# Designing a minibinder for ribosomal protein bS6

The target is small ribosomal subunit protein bS6 from unclassified Actinomycetota.

Target sequence: MNKYELMLMLHPETAEERQAEIQARLRSTIEDGKGTIIGLDDWGRRKLAYEIKGQTDGLYSVHTFSAGPETLAEVERQLGITDEVMRFMTTRPPVRSPKPE

Starting binder: SEEEEEEEEEIEEIAEYYLEQLEEIKEEALERAGGKNTIMILFLFESFKEHVEDFLESIKGMSFTVKEADLEDMKGAFKNLLEQIEEVLKRAQ

Predicted starting complex, target first:
């Protein structure tokens, strides 16, 4: 089990019910794989640095969770085929202490 | 023409300079963030990097002169990136 952060960018016109459906599927997939939801940081609608796919803004959220690598792969697969998802990015946050001076 | 090839090479060097600057600025931003909002910082840098790489690929697909206006647009995008990074760092508190 590793700790992951996932940035999710949805089309700005995504209905709230559809947003909830996408998030619920994400949570269900993680929990079915014996993972744990750690947190959600909702950035809301934000202006993009550049135009991406003809959009000037998107709905941003950062999901923090623990999961095995197979569960993460399934999460990424599901997001990759979801029409409303403009972009997502997954990272492992640092877990080591800073280097000593 | 030789002049067109020289202009293309010069623009490529400038674009590669931005890619080198990006790595240094990214590391500084990540350090300033202290482990907070890291994924948003990475997204902004990756998005700009993709923009520069797309620009470089378009030059390879065409044998025509790239105008200075395209280079000015890239400079503006870089400045906008720096401003967006500061906004993310402010949210990290």
């Amino acid at each position: 089990m590793n700790k992951y952060e996932l940035m999710l960018m949805l089309h700005p016109e995504t209905a709230e019910e559809r947003q909830a459906e996408i998030q619920a599927r994400l949570r269900s997939t993680i929990e079915d794989g014996k993972g744990t939801i750690i947190g959600l940081d909702d950035w809301g609608r934000r202006k993009l640095a550049y135009e991406i796919k003809g959009q000037t803004d998107g709905l941003y959220s950062v999901h923090t969770f623990s999961a095995g690598p197979e569960t993460l792969a399934e999460v990424e697969r599901q997001l990759g085929i979801t029409d409303e998802v403009m972009r997502f990015m997954t990272t492992r946050p640092p877990v080591r202490s800073p280097k000593p001076e | 023409s030789e002049e067109e090839e020289e202009e293309e090479e010069e623009i490529e060097e400038i674009a590669e300079y931005y890619l080198e600057q990006l790595e240094e600025i990214k590391e500084e931003a990540l350090e300033r963030a202290g482990g907070k909002n890291t994924i948003m910082i990475l997204f902004l840098f990756e998005s700009f990097k993709e923009h520069v790489e797309d620009f470089l690929e378009s030059i390879k697909g065409m044998s025509f002169t790239v105008k200075e206006a395209d280079l000015e647009d890239m400079k503006g995008a870089f400045k906008n990136l720096l401003e967006q990074i500061e906004e993310v760092l402010k949210r990290a508190q």

All structures and outcomes here are computed, and none has been tested by experiment.

## M40Y/E50Q/L81F

In the starting binder, Met40 rests against target Trp43, Tyr60 and Val62, Glu50 forms a salt bridge with target Arg87, and Leu81 grazes target Tyr50. The design is predicted to be deleterious. It yields no reliable pose, leaving the cause unclear.

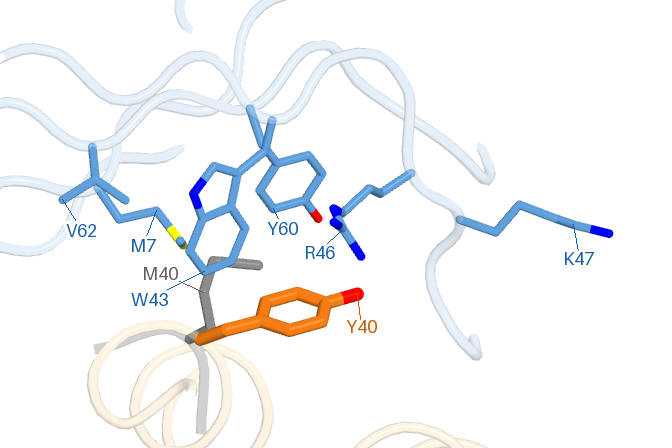
M40Y near target Trp43, Tyr60 and Val62, with the old side chain gray, the new one orange and target residues blue. Each close-up shows one of several predicted models, with close polar atoms joined by dashes; the discussion ignores those that don't recur across predictions.

## I39Y/L44W/R91I

Binder Ile39 lies on target Glu5, Leu6, Met7, Val62 and Thr91, while Leu44 brushes target Ala49. Binder Arg91 pairs with target Asp41 and leans on Trp43. A large predicted loss follows, with no trustworthy pose. Tyrosine may be too bulky for the Ile39 site.

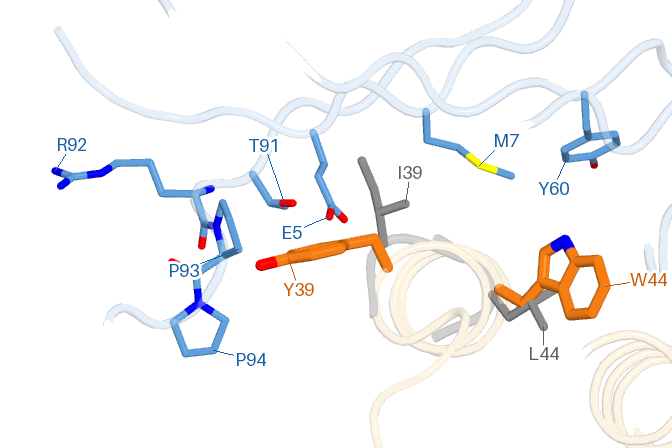
I39Y and L44W with target Glu5, Met7, Tyr60 and Thr91.

## N80G/R91P

These substitutions in binder helix 3 replace Asn80, which hydrogen-bonds to the backbone of target Ala49, and Arg91, the partner of target Asp41. The design scores below the start and cannot be placed confidently. Glycine and proline both tend to destabilize helices, which may contribute.

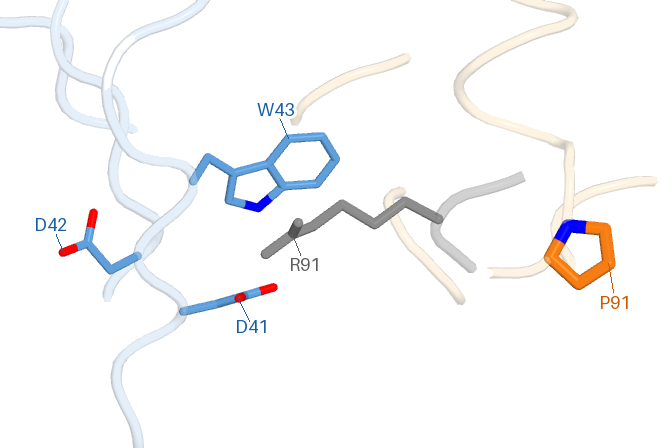
R91P, overlaid on the earlier pose, beside target Asp41, Asp42 and Trp43.

## F43D/V88E

Binder Phe43 covers target Met7, Tyr60, Arg87 and Met89, and binder Val88 meets target Trp43. The predicted effect is strongly negative. No dependable pose emerges, plausibly because carboxylates are costly to bury against these largely nonpolar surfaces.

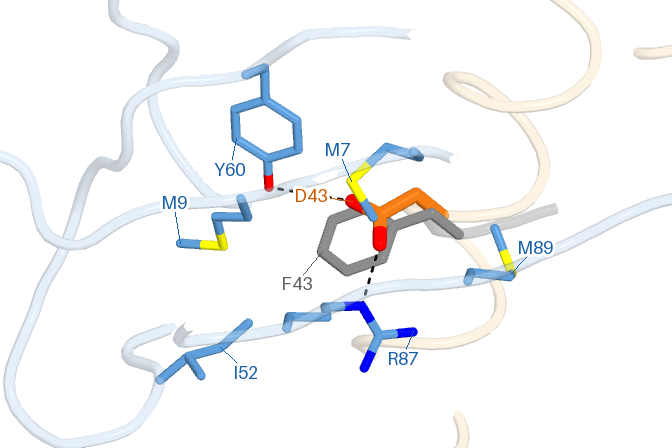
F43D among target Met7, Tyr60, Arg87 and Met89.

## T38V/S47N/H51F

In binder helix 2, Ser47 touches target Tyr50, while Thr38 and His51 have no stable partners. The design is predicted to be beneficial and becomes the running best.

Binder Asn47 now contacts target Ala49 and hydrogen-bonds to the Tyr50 backbone. Binder Phe51 lies against target Tyr50, Glu51 and Ile52, and Val38 only skims target Glu5. A better hold on the target's Tyr50 loop probably explains the gain.

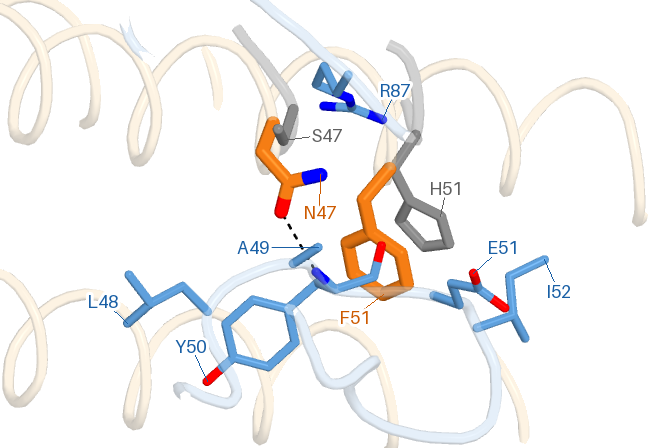
S47N and H51F along target Ala49, Tyr50, Glu51 and Ile52.

## I39H/F43E/A77L

Binder Ile39 and Phe43 share target Met7 and Met89, and binder Ala77 sits against target Tyr50. The design scores far below the running best and has no credible pose. Polar groups at the two helix 2 positions probably suit the methionine surface poorly.

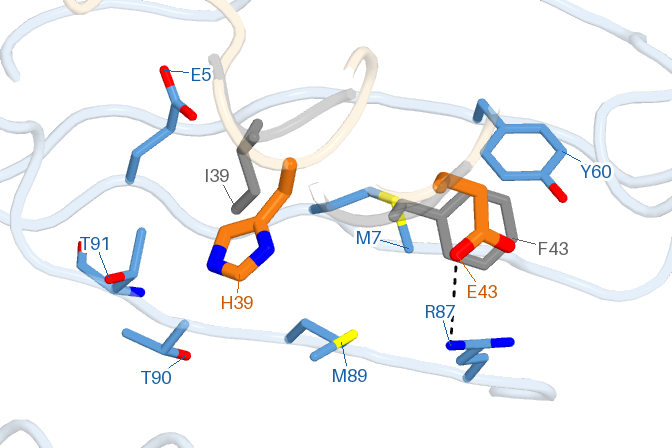
I39H and F43E near target Met7, Tyr60, Arg87 and Met89.

## F43M/D73E

Binder Phe43 now spans target Met7, Leu48, Ala49, Tyr60, Arg87 and Met89, whereas Asp73 makes no lasting contact. The pair is predicted to weaken binding. Binder Glu73 reaches target Tyr50, but Met43 keeps only target Met7, Arg87 and Met89. A flexible chain seems to cover this site less well than a ring.

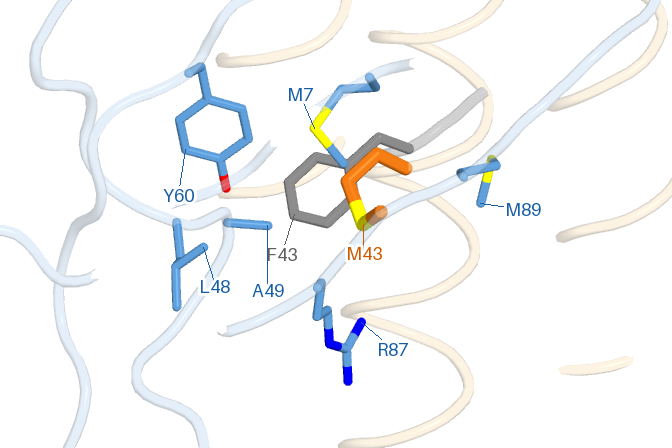
F43M with target Met7, Leu48, Tyr60, Arg87 and Met89.

## L44E/Q84I

Binder Leu44 and Gln84 both touch target Leu48, and Gln84 also hydrogen-bonds to the backbone of target Lys47. The result is a predicted gain, and both substitutions join the running best.

The pose shifts. Binder Glu44 hydrogen-bonds to target Tyr60, and Ile84 rests on target Leu48 and Ala49. Binder Phe43 reaches target Met9, and Asn47 bonds to target Arg87. Matching a carboxylate to a hydroxyl and a hydrophobe to a nonpolar loop may both help.

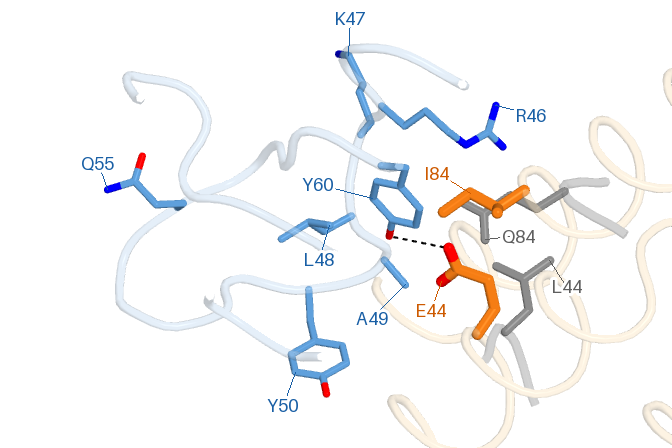
L44E and Q84I near target Lys47, Leu48, Ala49 and Tyr60.

## E46H/A77L

Binder Glu46 has no consistent partner, and Ala77 lightly touches target Ala49 and Tyr50. The design is predicted to be strongly deleterious. Binder His46 finds no partner either, while Leu77 presses on target Tyr50. The leucine may crowd that loop, but the contacts do not explain so large a loss.

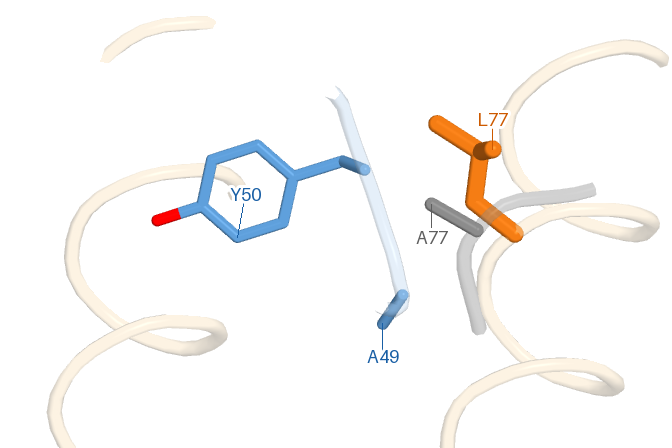
A77L beside target Ala49 and Tyr50.

## K36T/E46K

Neither Lys36, in a binder loop, nor Glu46 engages the target steadily. The design is predicted to be neutral and is not carried forward. Binder Thr36 hydrogen-bonds to target Asp41 and Trp43, and Lys46 meets target Met89. Added contacts evidently need not improve a prediction.

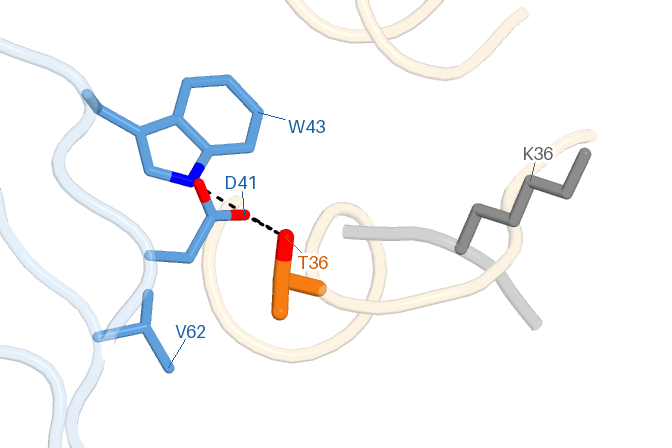
K36T near target Asp41, Trp43 and Val62, with the old binder overlaid on the new pose.

## L42M/F43W

Binder Leu42 skims target Met89 and Thr91, while Phe43 nestles among target Met7, Met9, Tyr60, Arg87, Phe88 and Met89. The predicted loss is large.

Binder Met42 remains marginal. Binder Trp43 keeps the same neighbors and hydrogen-bonds to target Tyr60, but the bond from binder Glu44 to that tyrosine disappears. The larger ring may disrupt an arrangement that fits phenylalanine.

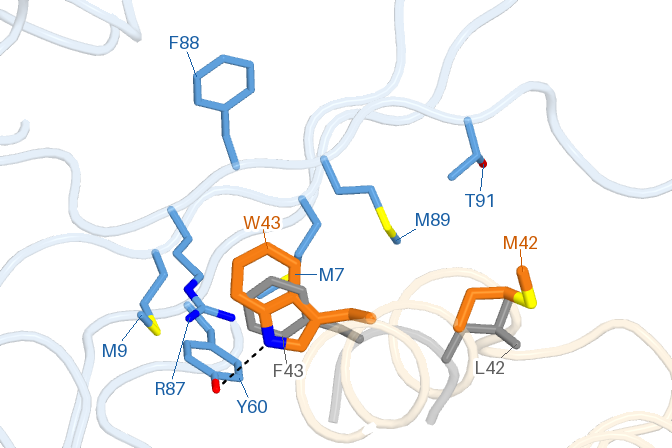
L42M and F43W with target Met7, Tyr60, Arg87 and Met89.

## F43L/E44K

Binder Phe43 and Glu44 both engage target Tyr60, through packing and a hydrogen bond respectively. The substitutions are predicted to weaken binding sharply, and the pose becomes uncertain. Leucine probably underfills the site, while lysine cannot accept a hydrogen bond as glutamate does.

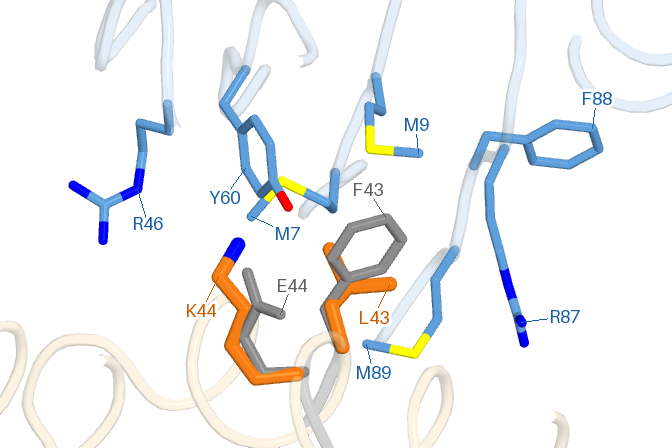
F43L and E44K, overlaid on the earlier pose, near target Met7, Arg46 and Tyr60.

## I39Y/M40F/R91W

Binder Ile39 and Met40 flank target Met7, and binder Arg91 contacts target Asp41 and Trp43. The design scores far below the running best, without a convincing pose. Three added aromatics may overcrowd the interface. Tyr39 and the removal of Arg91 also coincided in an earlier loss, so their effects remain entangled.

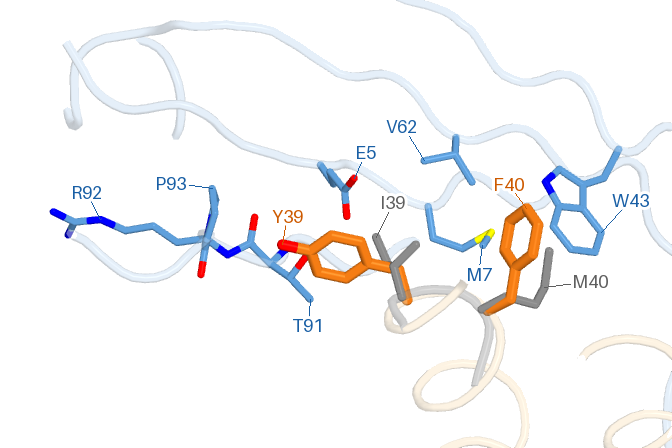
I39Y and M40F, overlaid on the earlier pose, by target Met7, Trp43 and Val62.

## M40V/F51W

Binder Met40 touches target Met7, Trp43 and Tyr60, and Phe51 lies on target Tyr50. The predicted effect is neutral, so the running best stands. Binder Val40 retains only target Trp43, and Trp51 stays on target Tyr50. Both positions appear to allow some variation in size.

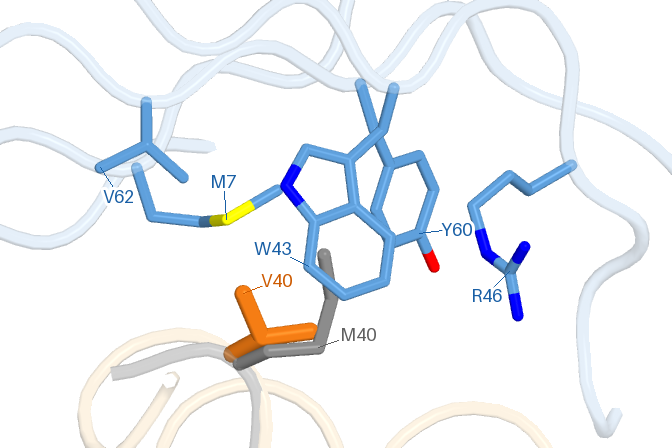
M40V with target Met7, Trp43 and Tyr60.

## I39M/M40F

Binder Ile39 sits on the target strands around Met7 and Val62, with Met40 alongside on target Trp43 and Tyr60. The design scores level with the running best and is set aside.

Binder Met39 keeps the isoleucine's contacts and adds target Met89, while Phe40 adds target Arg46. Since Phe40 is tolerated here, the loss with I39Y/M40F/R91W more likely stems from Tyr39 or Trp91.

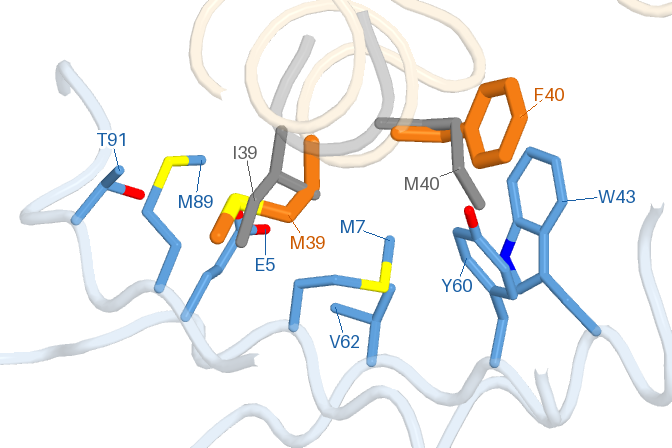
I39M and M40F against target Met7, Trp43, Tyr60 and Met89.

## F48Y/E50L

Binder Phe48 rests on target Tyr50, and Glu50 still forms its salt bridge with target Arg87. The pair is predicted to strengthen binding and becomes the running best.

Binder Tyr48 and Leu50 make only glancing contact with those partners, while Glu46 settles onto target Met89. The salt bridge is apparently dispensable, but the contacts offer no clear reason for the gain.

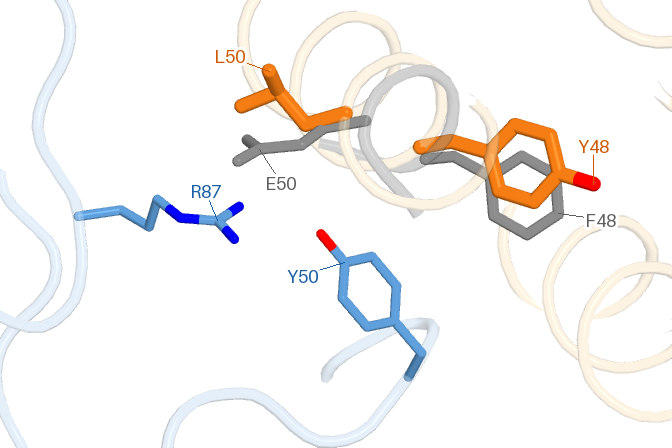
F48Y and E50L beside target Tyr50 and Arg87.

## Y48I/R91M

Binder Tyr48 grazes target Tyr50, and Arg91 lies on target Trp43 near the like charge of target Arg46. The predicted effect is negative.

Binder Ile48 contacts target Ala49 and Tyr50, and Met91 stays on target Trp43. However, binder Ile39 loses target Thr91, and Val88 loses target Trp43. Any relief of charge repulsion may be outweighed by looser packing.

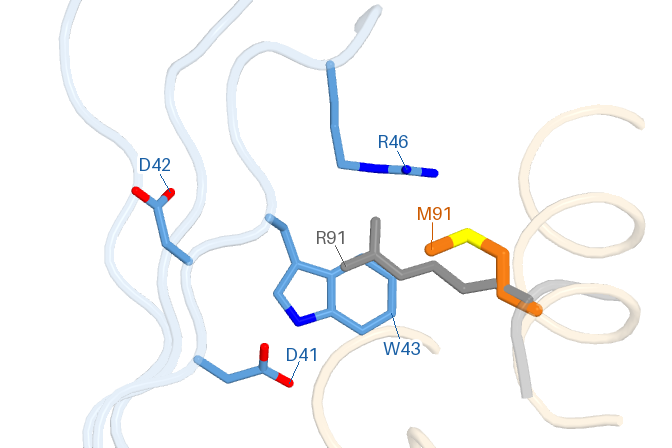
R91M near target Asp41, Trp43 and Arg46.

## F51I/N80H/E87Q

Binder Phe51 lies on target Tyr50, Asn80 hydrogen-bonds to the backbone of target Ala49, and Glu87 pairs with target Arg46. The design is predicted to be strongly deleterious.

Binder Ile51 and His80 still touch their partners, but the Ala49 hydrogen bond and the Arg46 salt bridge are gone, as is the backbone bond from binder Asn47 to target Tyr50. Losing these polar anchors together is a likely cause.

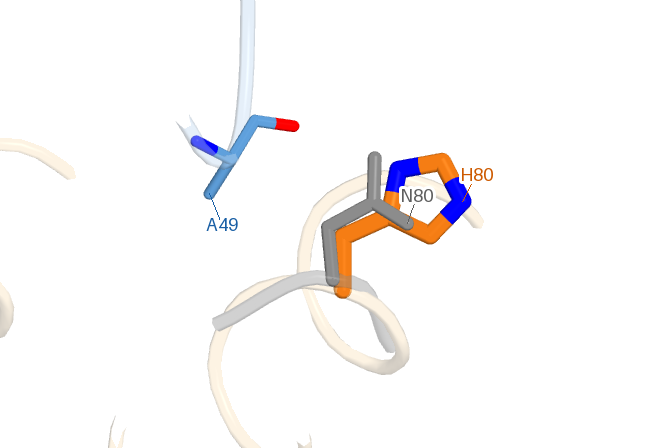
N80H beside target Ala49.

## N37L/E44V

Binder Asn37, in the loop before helix 2, touches target Trp43, and Glu44 hydrogen-bonds to target Tyr60. A large predicted loss results.

The pose shifts, and the backbone of binder residues 37 to 39 bonds to target Glu5. Binder Val44 merely brushes target Leu48, Met40 leaves target Tyr60, and Phe43 loses target Met9 and Phe88. The new bonds apparently cannot compensate for this poorer central fit.

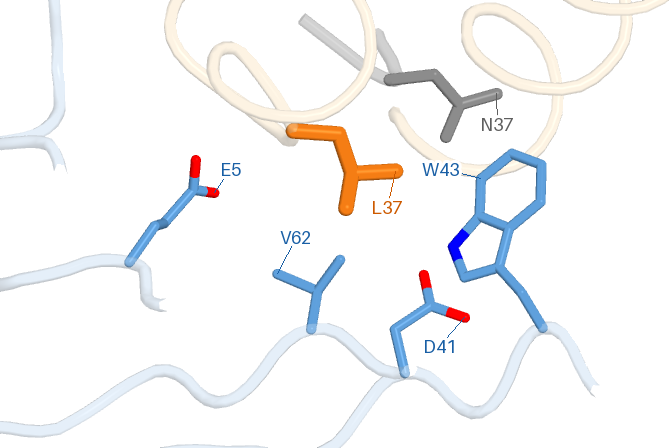
N37L near target Glu5, Asp41, Trp43 and Val62.

## The final design

The best design carries T38V/L44E/S47N/F48Y/E50L/H51F/Q84I. It scores far above the start, and its interface is predicted with confidence.

Final binder: SEEEEEEEEEIEEIAEYYLEQLEEIKEEALERAGGKNVIMILFEFENYKLFVEDFLESIKGMSFTVKEADLEDMKGAFKNLLEIIEEVLKRAQ

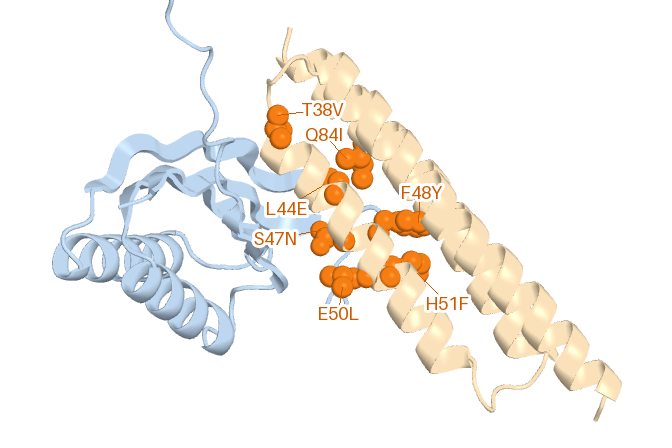
The final complex, with the target pale blue, the binder pale orange and side chains that differ from the start as orange spheres.

## What the predictions favor

Because substitutions were always combined, these preferences are inferences. The predictions favor a hydrophobic core from binder helix 2 against the target strands bearing Met7, Val62 and Met89. Binder position 43 fares best as phenylalanine, since every design with a smaller, larger or acidic residue there loses. Position 39 suits isoleucine or methionine, and position 40 tolerates methionine, valine or phenylalanine against target Trp43.

Around this core, the predictions favor hydrogen bonds from binder Glu44 to target Tyr60, Asn47 to target Tyr50 and Arg87, and Asn80 to the backbone of target Ala49. The target loop also suits an aromatic at binder position 51 and isoleucine at 84. Binder Glu87 pairs with target Arg46, while Val88 and Arg91 cover target Trp43.

The features to avoid are those that accompany predicted losses: rings at binder position 39, charge at 43, leucine at 77, glycine or proline in helix 3, and replacement of Glu44, Asn80 or Arg91.